# Shaping a minibinder against the endoribonuclease YoeB

The surface we are concerned with lay near the N-terminus of YoeB, a bacterial endoribonuclease, where the edge of a strand ran into a helix. A 68-residue minibinder covered it, pairing its first strand with that edge and resting its own helix against the target's. All structures and effects here were computed with a structural model, so they are plausible but unconfirmed by measurement.

The target: MKIVWDENAWDDYVWWQGQDRKILRRINALIQDIARNGNEGIGKPEPLKHGFQGYWSRRINDEHRLVYRTTGDEIRVAQCRYHYGR

The starting binder: MAKKRPRIYLEFDLGPDEIEPTVRAFTDDADPRLIAEINEKDGRVELSPNATDDEKIVALRAFAKKYQ

Co-folded model of the target and the binder:
């Protein structure tokens, strides 16, 4: 399964690499869980609404969310820093 | 497509235990083409002969962010 990153999501991911590798490892674990389990699993998966239809979130921690969408063979990450809708 | 600033996305594959070290950049359009790939372990970069110069610049900048 492919992990696809919009440019802004890539910027978030790389920012974590330079700031806090525990967060980066959490993001990687969430992605691997999405690949295995779809939209059920760790991090309290929630479907998003209004403007984010088809997207889901998983909790990285209290402040940050992984916002993603799944299609057949892809997981597309829209952001992995802050809450959706920022 | 128009000759504006190229839009790209980044991709890596899931391995059985963790994410694979190769990162690829593609054109972000209806028929994605490979622009470049980098091996994170050794920093080796390969450029696609089918990518434009502008596409290569954008992809290489995205890769460089990880190696700062």
């Amino acid at each position: 399964m492919k992990i696809v990153w919009d440019e802004n999501a890539w910027d978030d991911y790389v920012w974590w690499q330079g700031q806090d590798r525990k967060i980066l490892r959490r993001i990687n674990a969430l992605i691997q869980d999405i690949a295995r389990n779809g939209n059920e699993g760790i991090g309290k998966p929630e479907p998003l609404k209004h403007g984010f239809q088809g997207y889901w979130s998983r909790r990285i921690n209290d402040e940050h969310r992984l916002v993603y969408r799944t299609t057949g063979d892809e997981i597309r990450v829209a952001q992995c820093r802050y809450h959706y809708g920022r | 497509m128009a000759k504006k600033r190229p839009r790209i996305y980044l991709e890596f594959d899931l391995g059985p235990d963790e994410i694979e070290p190769t990162v690829r950049a593609f054109t972000d359009d209806a028929d994605p083409r490979l622009i470049a790939e980098i091996n994170e372990k050794d920093g080796r970069v390969e450029l696609s002969p089918n990518a434009t110069d502008d596409e290569k610049i954008v992809a290489l900048r995205a890769f460089a962010k990880k190696y700062q």

Each trial made one or more swaps in the parent sequence, meaning the best binder up to that point.

## 1. Positions 9, 18 and 66

With valine in place of Tyr9, glycine in place of Glu18 and leucine in place of Lys66, binding was expected to increase over the starting sequence. Val9 kept the contact with target Val4 and added Trp5, while position 18 still only grazed target Gln32. Leu66 stayed against target Trp10, a reasonable partner for a nonpolar side chain, but gave up Val14 and the hydrogen bonds to Gln17. No single swap could take the credit, and all three were carried forward.

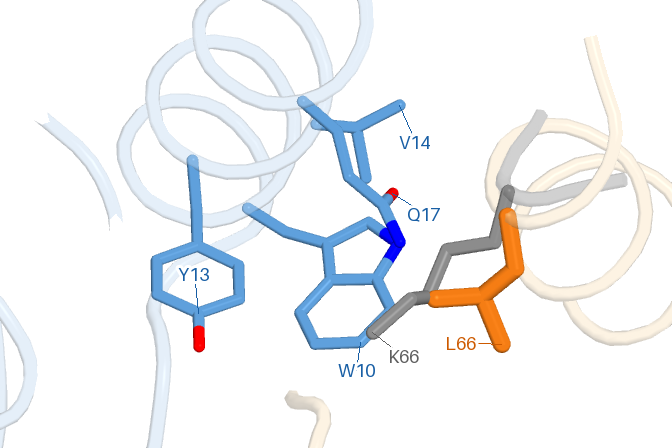
Leucine (orange) in place of Lys66 (gray), with target Trp10, Tyr13, Val14 and Gln17 in blue. The close-ups each come from a single predicted structure, whose polar contacts are dashed; the text goes by what most predictions agree on, which may be fewer bonds.

## 2. Position 11

Aspartate in place of Glu11 left the predicted hold far looser than the parent's. Glutamate had rested against target Lys2 and Val4, despite the like charge of nearby Glu74. The variant could not be placed reliably. Since the charge was unchanged, the shorter reach or aspartate's poorer fit in strands may have been responsible.

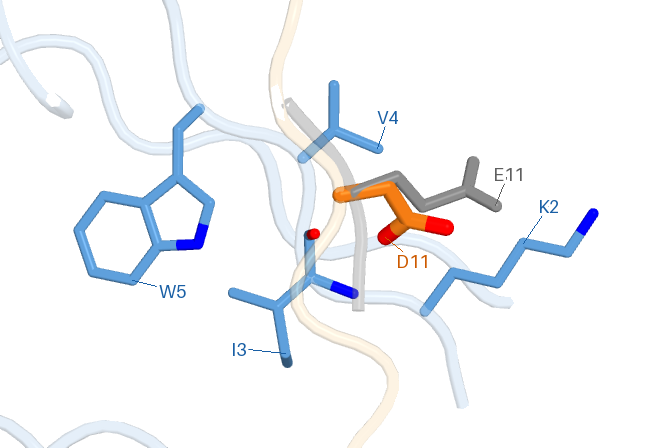
Aspartate in place of Glu11, overlaid on the parent's pose, with target Lys2, Ile3, Val4 and Trp5.

## 3. Positions 8, 18 and 62

Asparagine went in place of each of Ile8, Gly18 and Ala62, and against the parent the modelled hold was much looser. Ile8 had lain against target Glu7, and Ala62 had made a backbone hydrogen bond to target Trp10. No dependable complex emerged, and the three effects could not be separated.

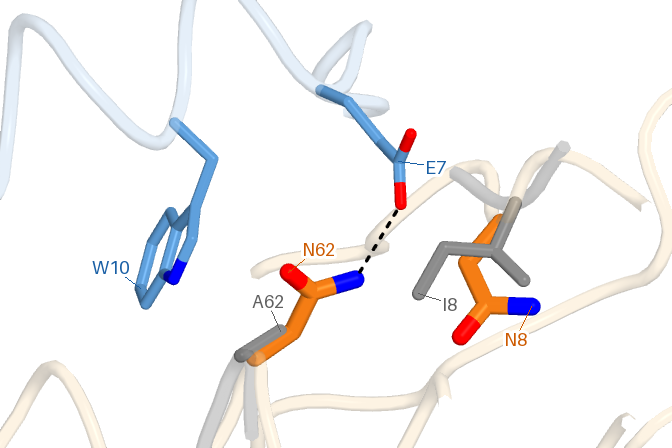
Asparagine in place of Ala62 and Ile8, with target Glu7 and Trp10.

## 4. Position 65

With threonine in place of Lys65, the binder was predicted to fall far short of its parent. Lysine had formed a salt bridge with target Asp11 and touched Val14. The new pose was uncertain, but a short, neutral side chain would forfeit that charge pair, and threonine also suits helices poorly.

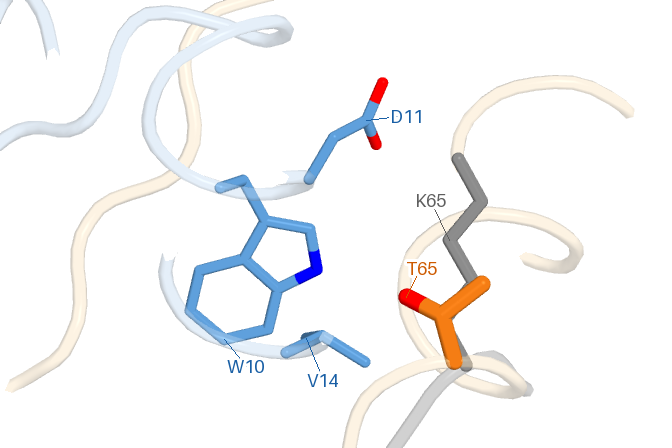
Threonine in place of Lys65, overlaid on the parent's pose, with target Trp10, Asp11 and Val14.

## 5. Position 14

With arginine in place of Leu14, binding was expected to drop sharply from the parent's level. This loop leucine had nestled against target Met1 and Ile3, with a backbone bond to Met1. The variant found no convincing position, perhaps because a charge sat badly among those nonpolar neighbours.

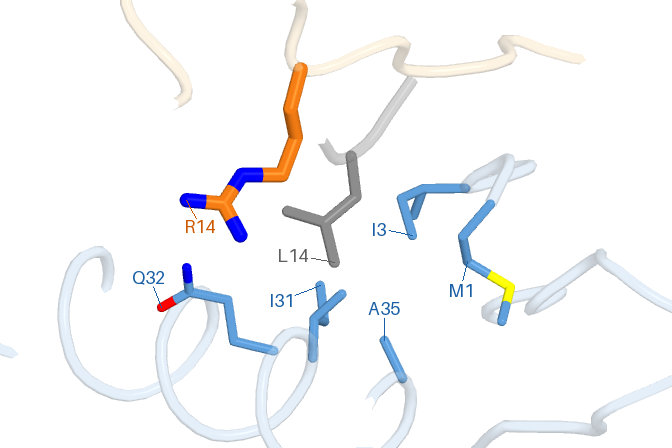
Arginine in place of Leu14, overlaid on the parent's pose, with target Met1, Ile3, Ile31 and Gln32.

## 6. Position 12

Glycine in place of Phe12 left the predicted hold tighter than the parent's. The ring had touched target Ile3, Trp5 and Trp10, whereas glycine kept the backbone pairing with Ile3 and added a backbone bond to Trp5. The binder shifted: its Leu14 lost the bond to target Met1 but reached Asn28 and Ile31, and its Ile19 met target Trp10. Removing the ring may have relieved crowding. Glycine was kept.

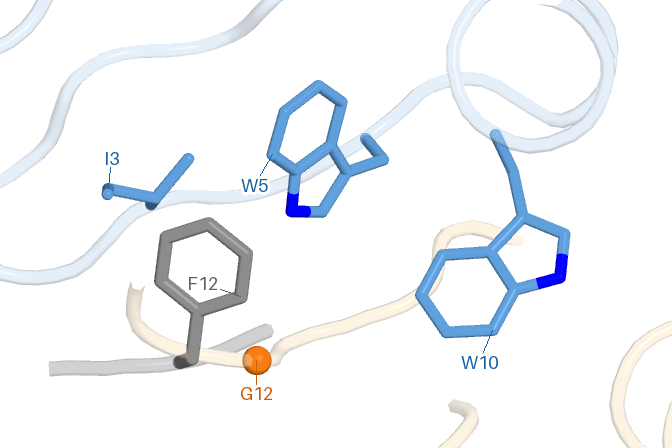
Glycine in place of Phe12, with target Ile3, Trp5 and Trp10.

## 7. Positions 9, 16 and 18

Serine in place of Val9, asparagine in place of Pro16 and aspartate in place of Gly18 gave a modelled hold far looser than the parent's. Val9 had covered target Val4, Gly18 had only brushed the target, and Pro16 had made no lasting contact. Lost nonpolar packing was one possible cause, but with three swaps and no trustworthy pose, the question stayed open.

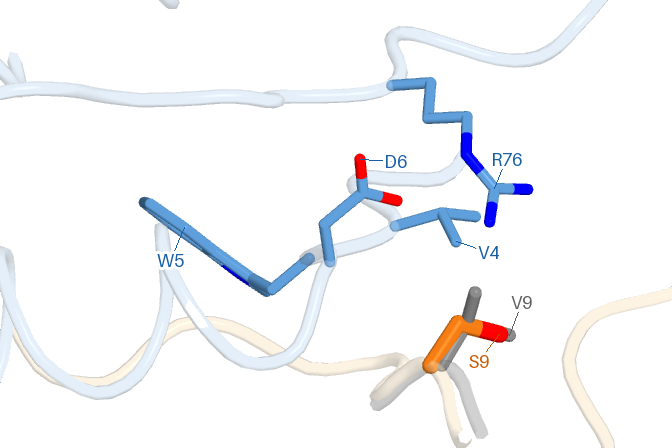
Serine in place of Val9, with target Val4, Trp5, Asp6 and Arg76.

## 8. Position 10

With tryptophan in place of Leu10, the binder was predicted to underperform its parent. The new residue retained the backbone pairing with target Trp5 and the packing against target Trp5 and Trp10, but lost Glu7. The binder also moved, its Leu14 leaving target Asn28 and Ile31, which suggested that the larger ring was awkward to accommodate.

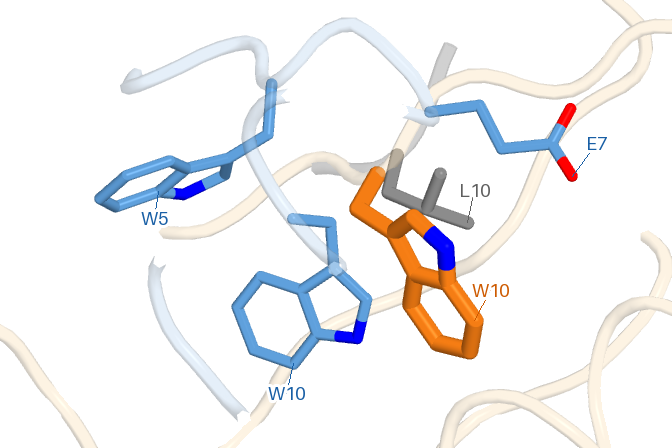
Tryptophan in place of binder Leu10, with target Trp5, Glu7 and Trp10.

## 9. Position 65

With asparagine in place of Lys65, binding was expected to decrease relative to the parent. The salt bridge to target Asp11 disappeared, and asparagine scarcely reached Asp11 or Val14. Together with the threonine result, this pointed to a need for length and positive charge.

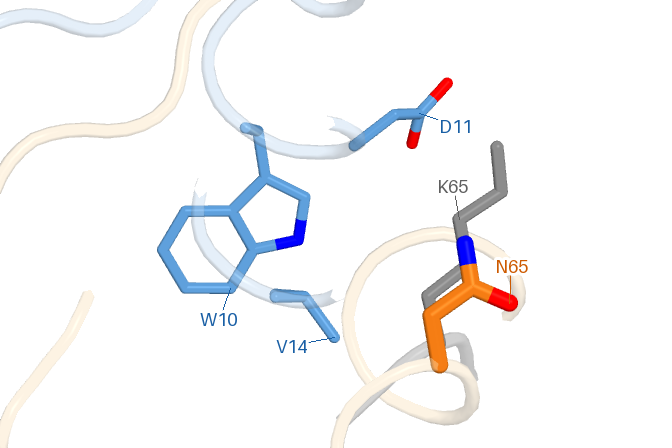
Asparagine in place of Lys65, with target Trp10, Asp11 and Val14.

## 10. Position 12

Tryptophan in place of Gly12 loosened the predicted hold relative to the parent. The ring lay against target Trp5, Trp10 and Tyr13, but binder Leu14 and Ile19 lost the packing they had gained with glycine. Aromatic bulk here seemed to cost more than it returned.

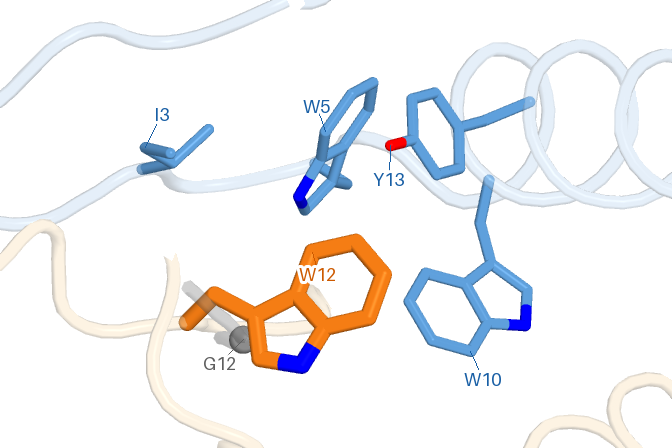
Tryptophan in place of Gly12, with target Ile3, Trp5, Trp10 and Tyr13.

## 11. Position 8

Judged against the parent, valine in place of Ile8 gave a far firmer modelled hold. Both residues touched target Glu7 and made a backbone hydrogen bond to it. Elsewhere, binder Glu11 and Asp13 engaged target Lys2, the latter through a salt bridge. Those gains had also appeared in trial 9, however, so the contacts did not explain so large an effect. Valine joined the parent sequence.

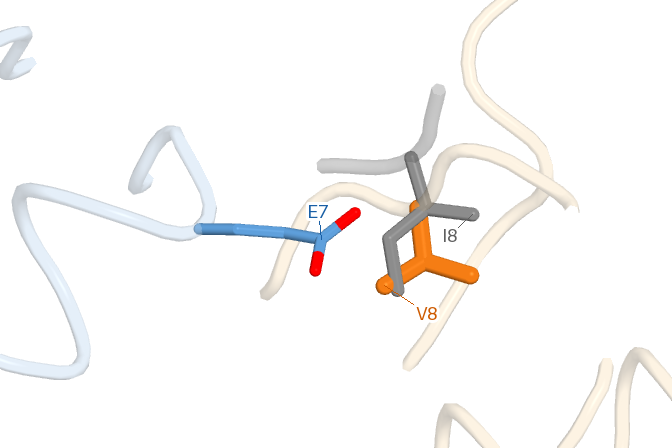
Valine in place of Ile8, with target Glu7.

## 12. Position 10

With alanine in place of Leu10, the binder was predicted to do much worse than its parent. Leucine had leaned on target Trp5 and Trp10, and the variant had no reliable docking position. A methyl group was probably too small to cover those rings, just as tryptophan had seemed too large.

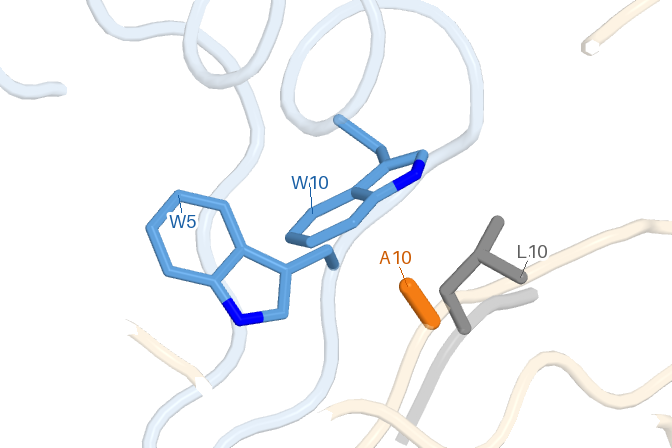
Alanine in place of Leu10, with target Trp5 and Trp10.

## 13. Position 12

With glutamine in place of Gly12, binding was expected to rise above the parent's. Glutamine preserved the backbone pairing with target Ile3 and added a hydrogen bond to Trp5. A slender, flexible side chain apparently supplied a polar partner without the bulk of a ring. This swap was carried forward.

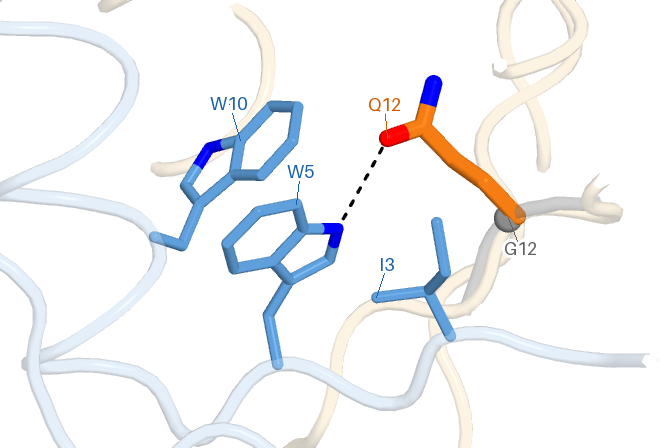
Glutamine in place of Gly12, with target Ile3, Trp5 and Trp10.

## 14. Position 14

Histidine in place of Leu14 left the computed hold looser than the parent's. It kept the backbone bond to target Met1 and still touched Met1, Ile3 and Gln32, so the contacts alone offered no explanation. Its more polar ring may have matched this largely nonpolar patch less well.

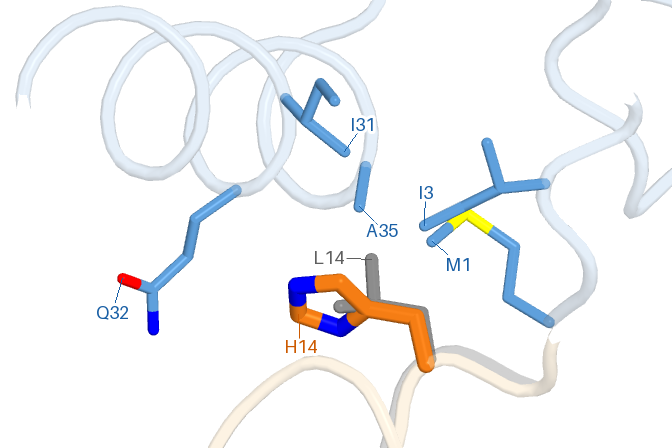
Histidine in place of Leu14, with target Met1, Ile3, Ile31 and Gln32.

## 15. Position 65

Arginine in place of Lys65 gave a predicted hold about as firm as the parent's. It maintained the salt bridge with target Asp11 and added contact with Val14, to no evident advantage. Either long, positive side chain seemed to serve, and lysine stayed.

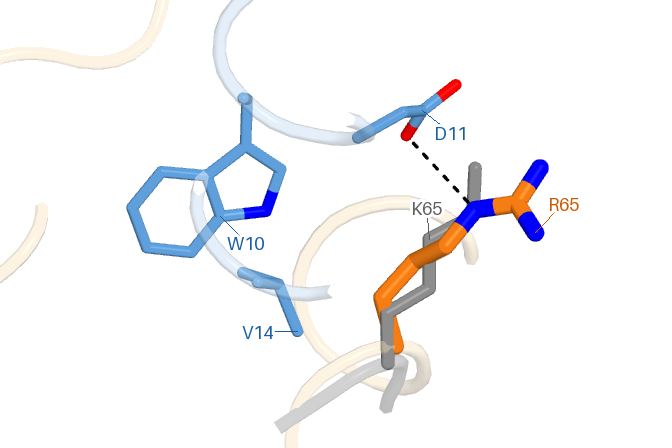
Arginine in place of Lys65, with target Trp10, Asp11 and Val14.

## 16. Positions 9, 14 and 28

With lysine in place of both Val9 and Leu14, and leucine in place of Asp28, the binder was predicted to trail its parent by a wide margin. Its placement was unresolved. Charges had replaced side chains facing target Val4, Met1 and Ile3, and the acid that paired with target Arg76 was gone. Any of these could have contributed.

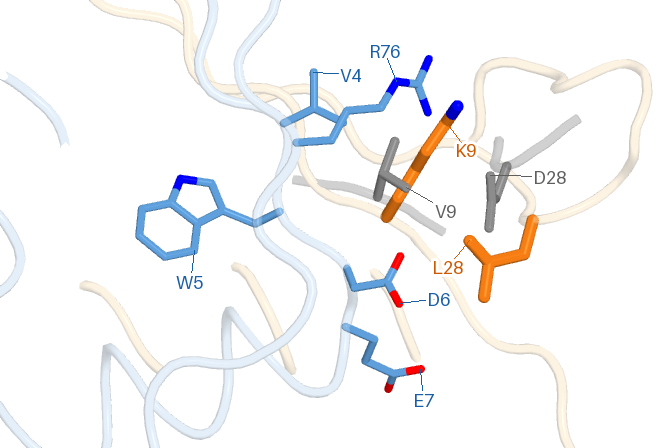
Lysine in place of Val9 and leucine in place of Asp28, with target Val4, Asp6 and Arg76.

## 17. Position 12

With tryptophan in place of Gln12, binding was expected to fall far below the parent's. Backbone pairing with target Ile3 survived, but the hydrogen bond to Trp5 gave way to packing against Ile3, Trp5, Trp10 and Tyr13. Again a large ring seemed unsuitable here, however much surface it touched.

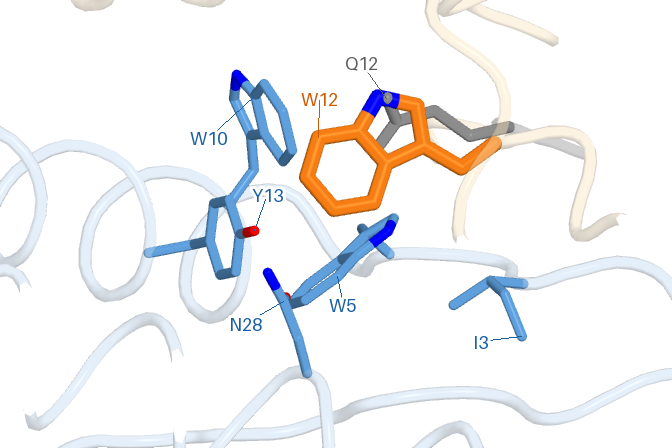
Tryptophan in place of Gln12, with target Ile3, Trp5, Trp10 and Tyr13.

## 18. Position 17

Proline in place of Asp17 left the predicted hold much looser than the parent's. Aspartate had only skimmed target Gln32, and proline made no consistent contact. Yet binder Val8 lost its bond to target Glu7, while binder Ile19 and Leu66 parted from target Ile3 and Val14, respectively. Proline's restricted backbone may have reshaped the loop and disturbed the wider fit.

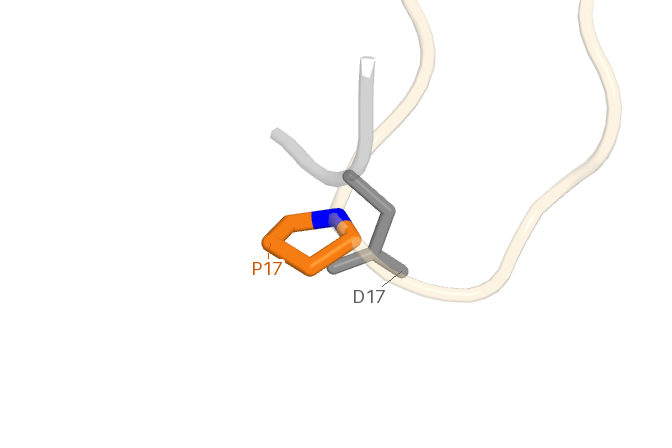
Proline in place of Asp17, with no target residue near enough to draw.

## 19. Position 8

Against the parent, arginine in place of Val8 gave a far looser modelled hold. Contact with target Glu7 persisted, but no salt bridge formed despite the opposite charges. Binder Asp28 lost its bridge to target Arg76, and binder Glu11 traded packing against target Lys2 for Val4. A compact, strand-favoring residue seemed more useful here than a complementary charge.

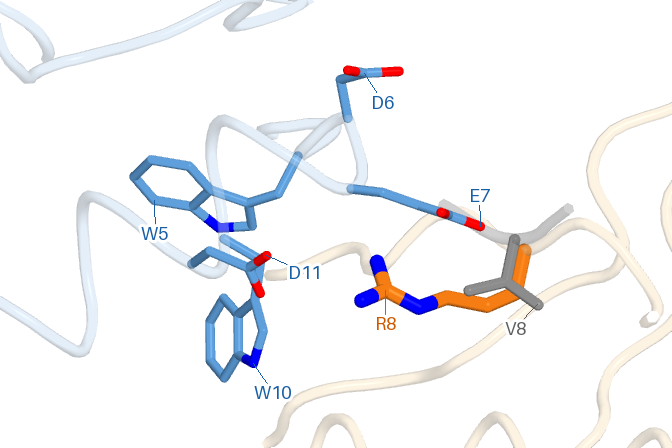
Arginine in place of Val8, with target Trp5, Asp6, Glu7, Trp10 and Asp11.

## What this target asked of a binder

The best design came from trial 13 and was predicted to bind far better than the start, from which it differed by Val8, Val9, Gln12, Gly18 and Leu66.

Its sequence: MAKKRPRVVLEQDLGPDGIEPTVRAFTDDADPRLIAEINEKDGRVELSPNATDDEKIVALRAFAKLYQ

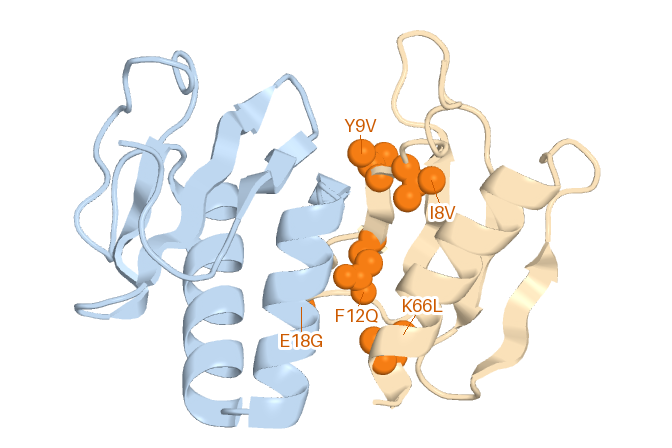
The final complex, with the target pale blue, the binder pale orange and the changed side chains as orange spheres.

The predictions favored backbone pairing from binder positions 10, 12 and 14 to target Trp5, Ile3 and Met1. Along that stretch they preferred compact valine at 8, medium-sized leucine at 10, hydrogen-bonding glutamine at 12 and nonpolar leucine at 14. Glutamate at 11, alongside Asp13, paired with target Lys2, while a long, positive residue at 65 met target Asp11. Binder Val9, Asp28, Ala62 and Leu66 also lay in the interface, though none was varied alone.

The predictions argued against aromatic rings at 12, very small or very large residues at 10, a shorter acid at 11, polar or charged residues at 14, proline at 17, arginine at 8 and short, neutral residues at 65. Overall, they favored side chains of suitable size and chemistry over those that simply touched more of the target.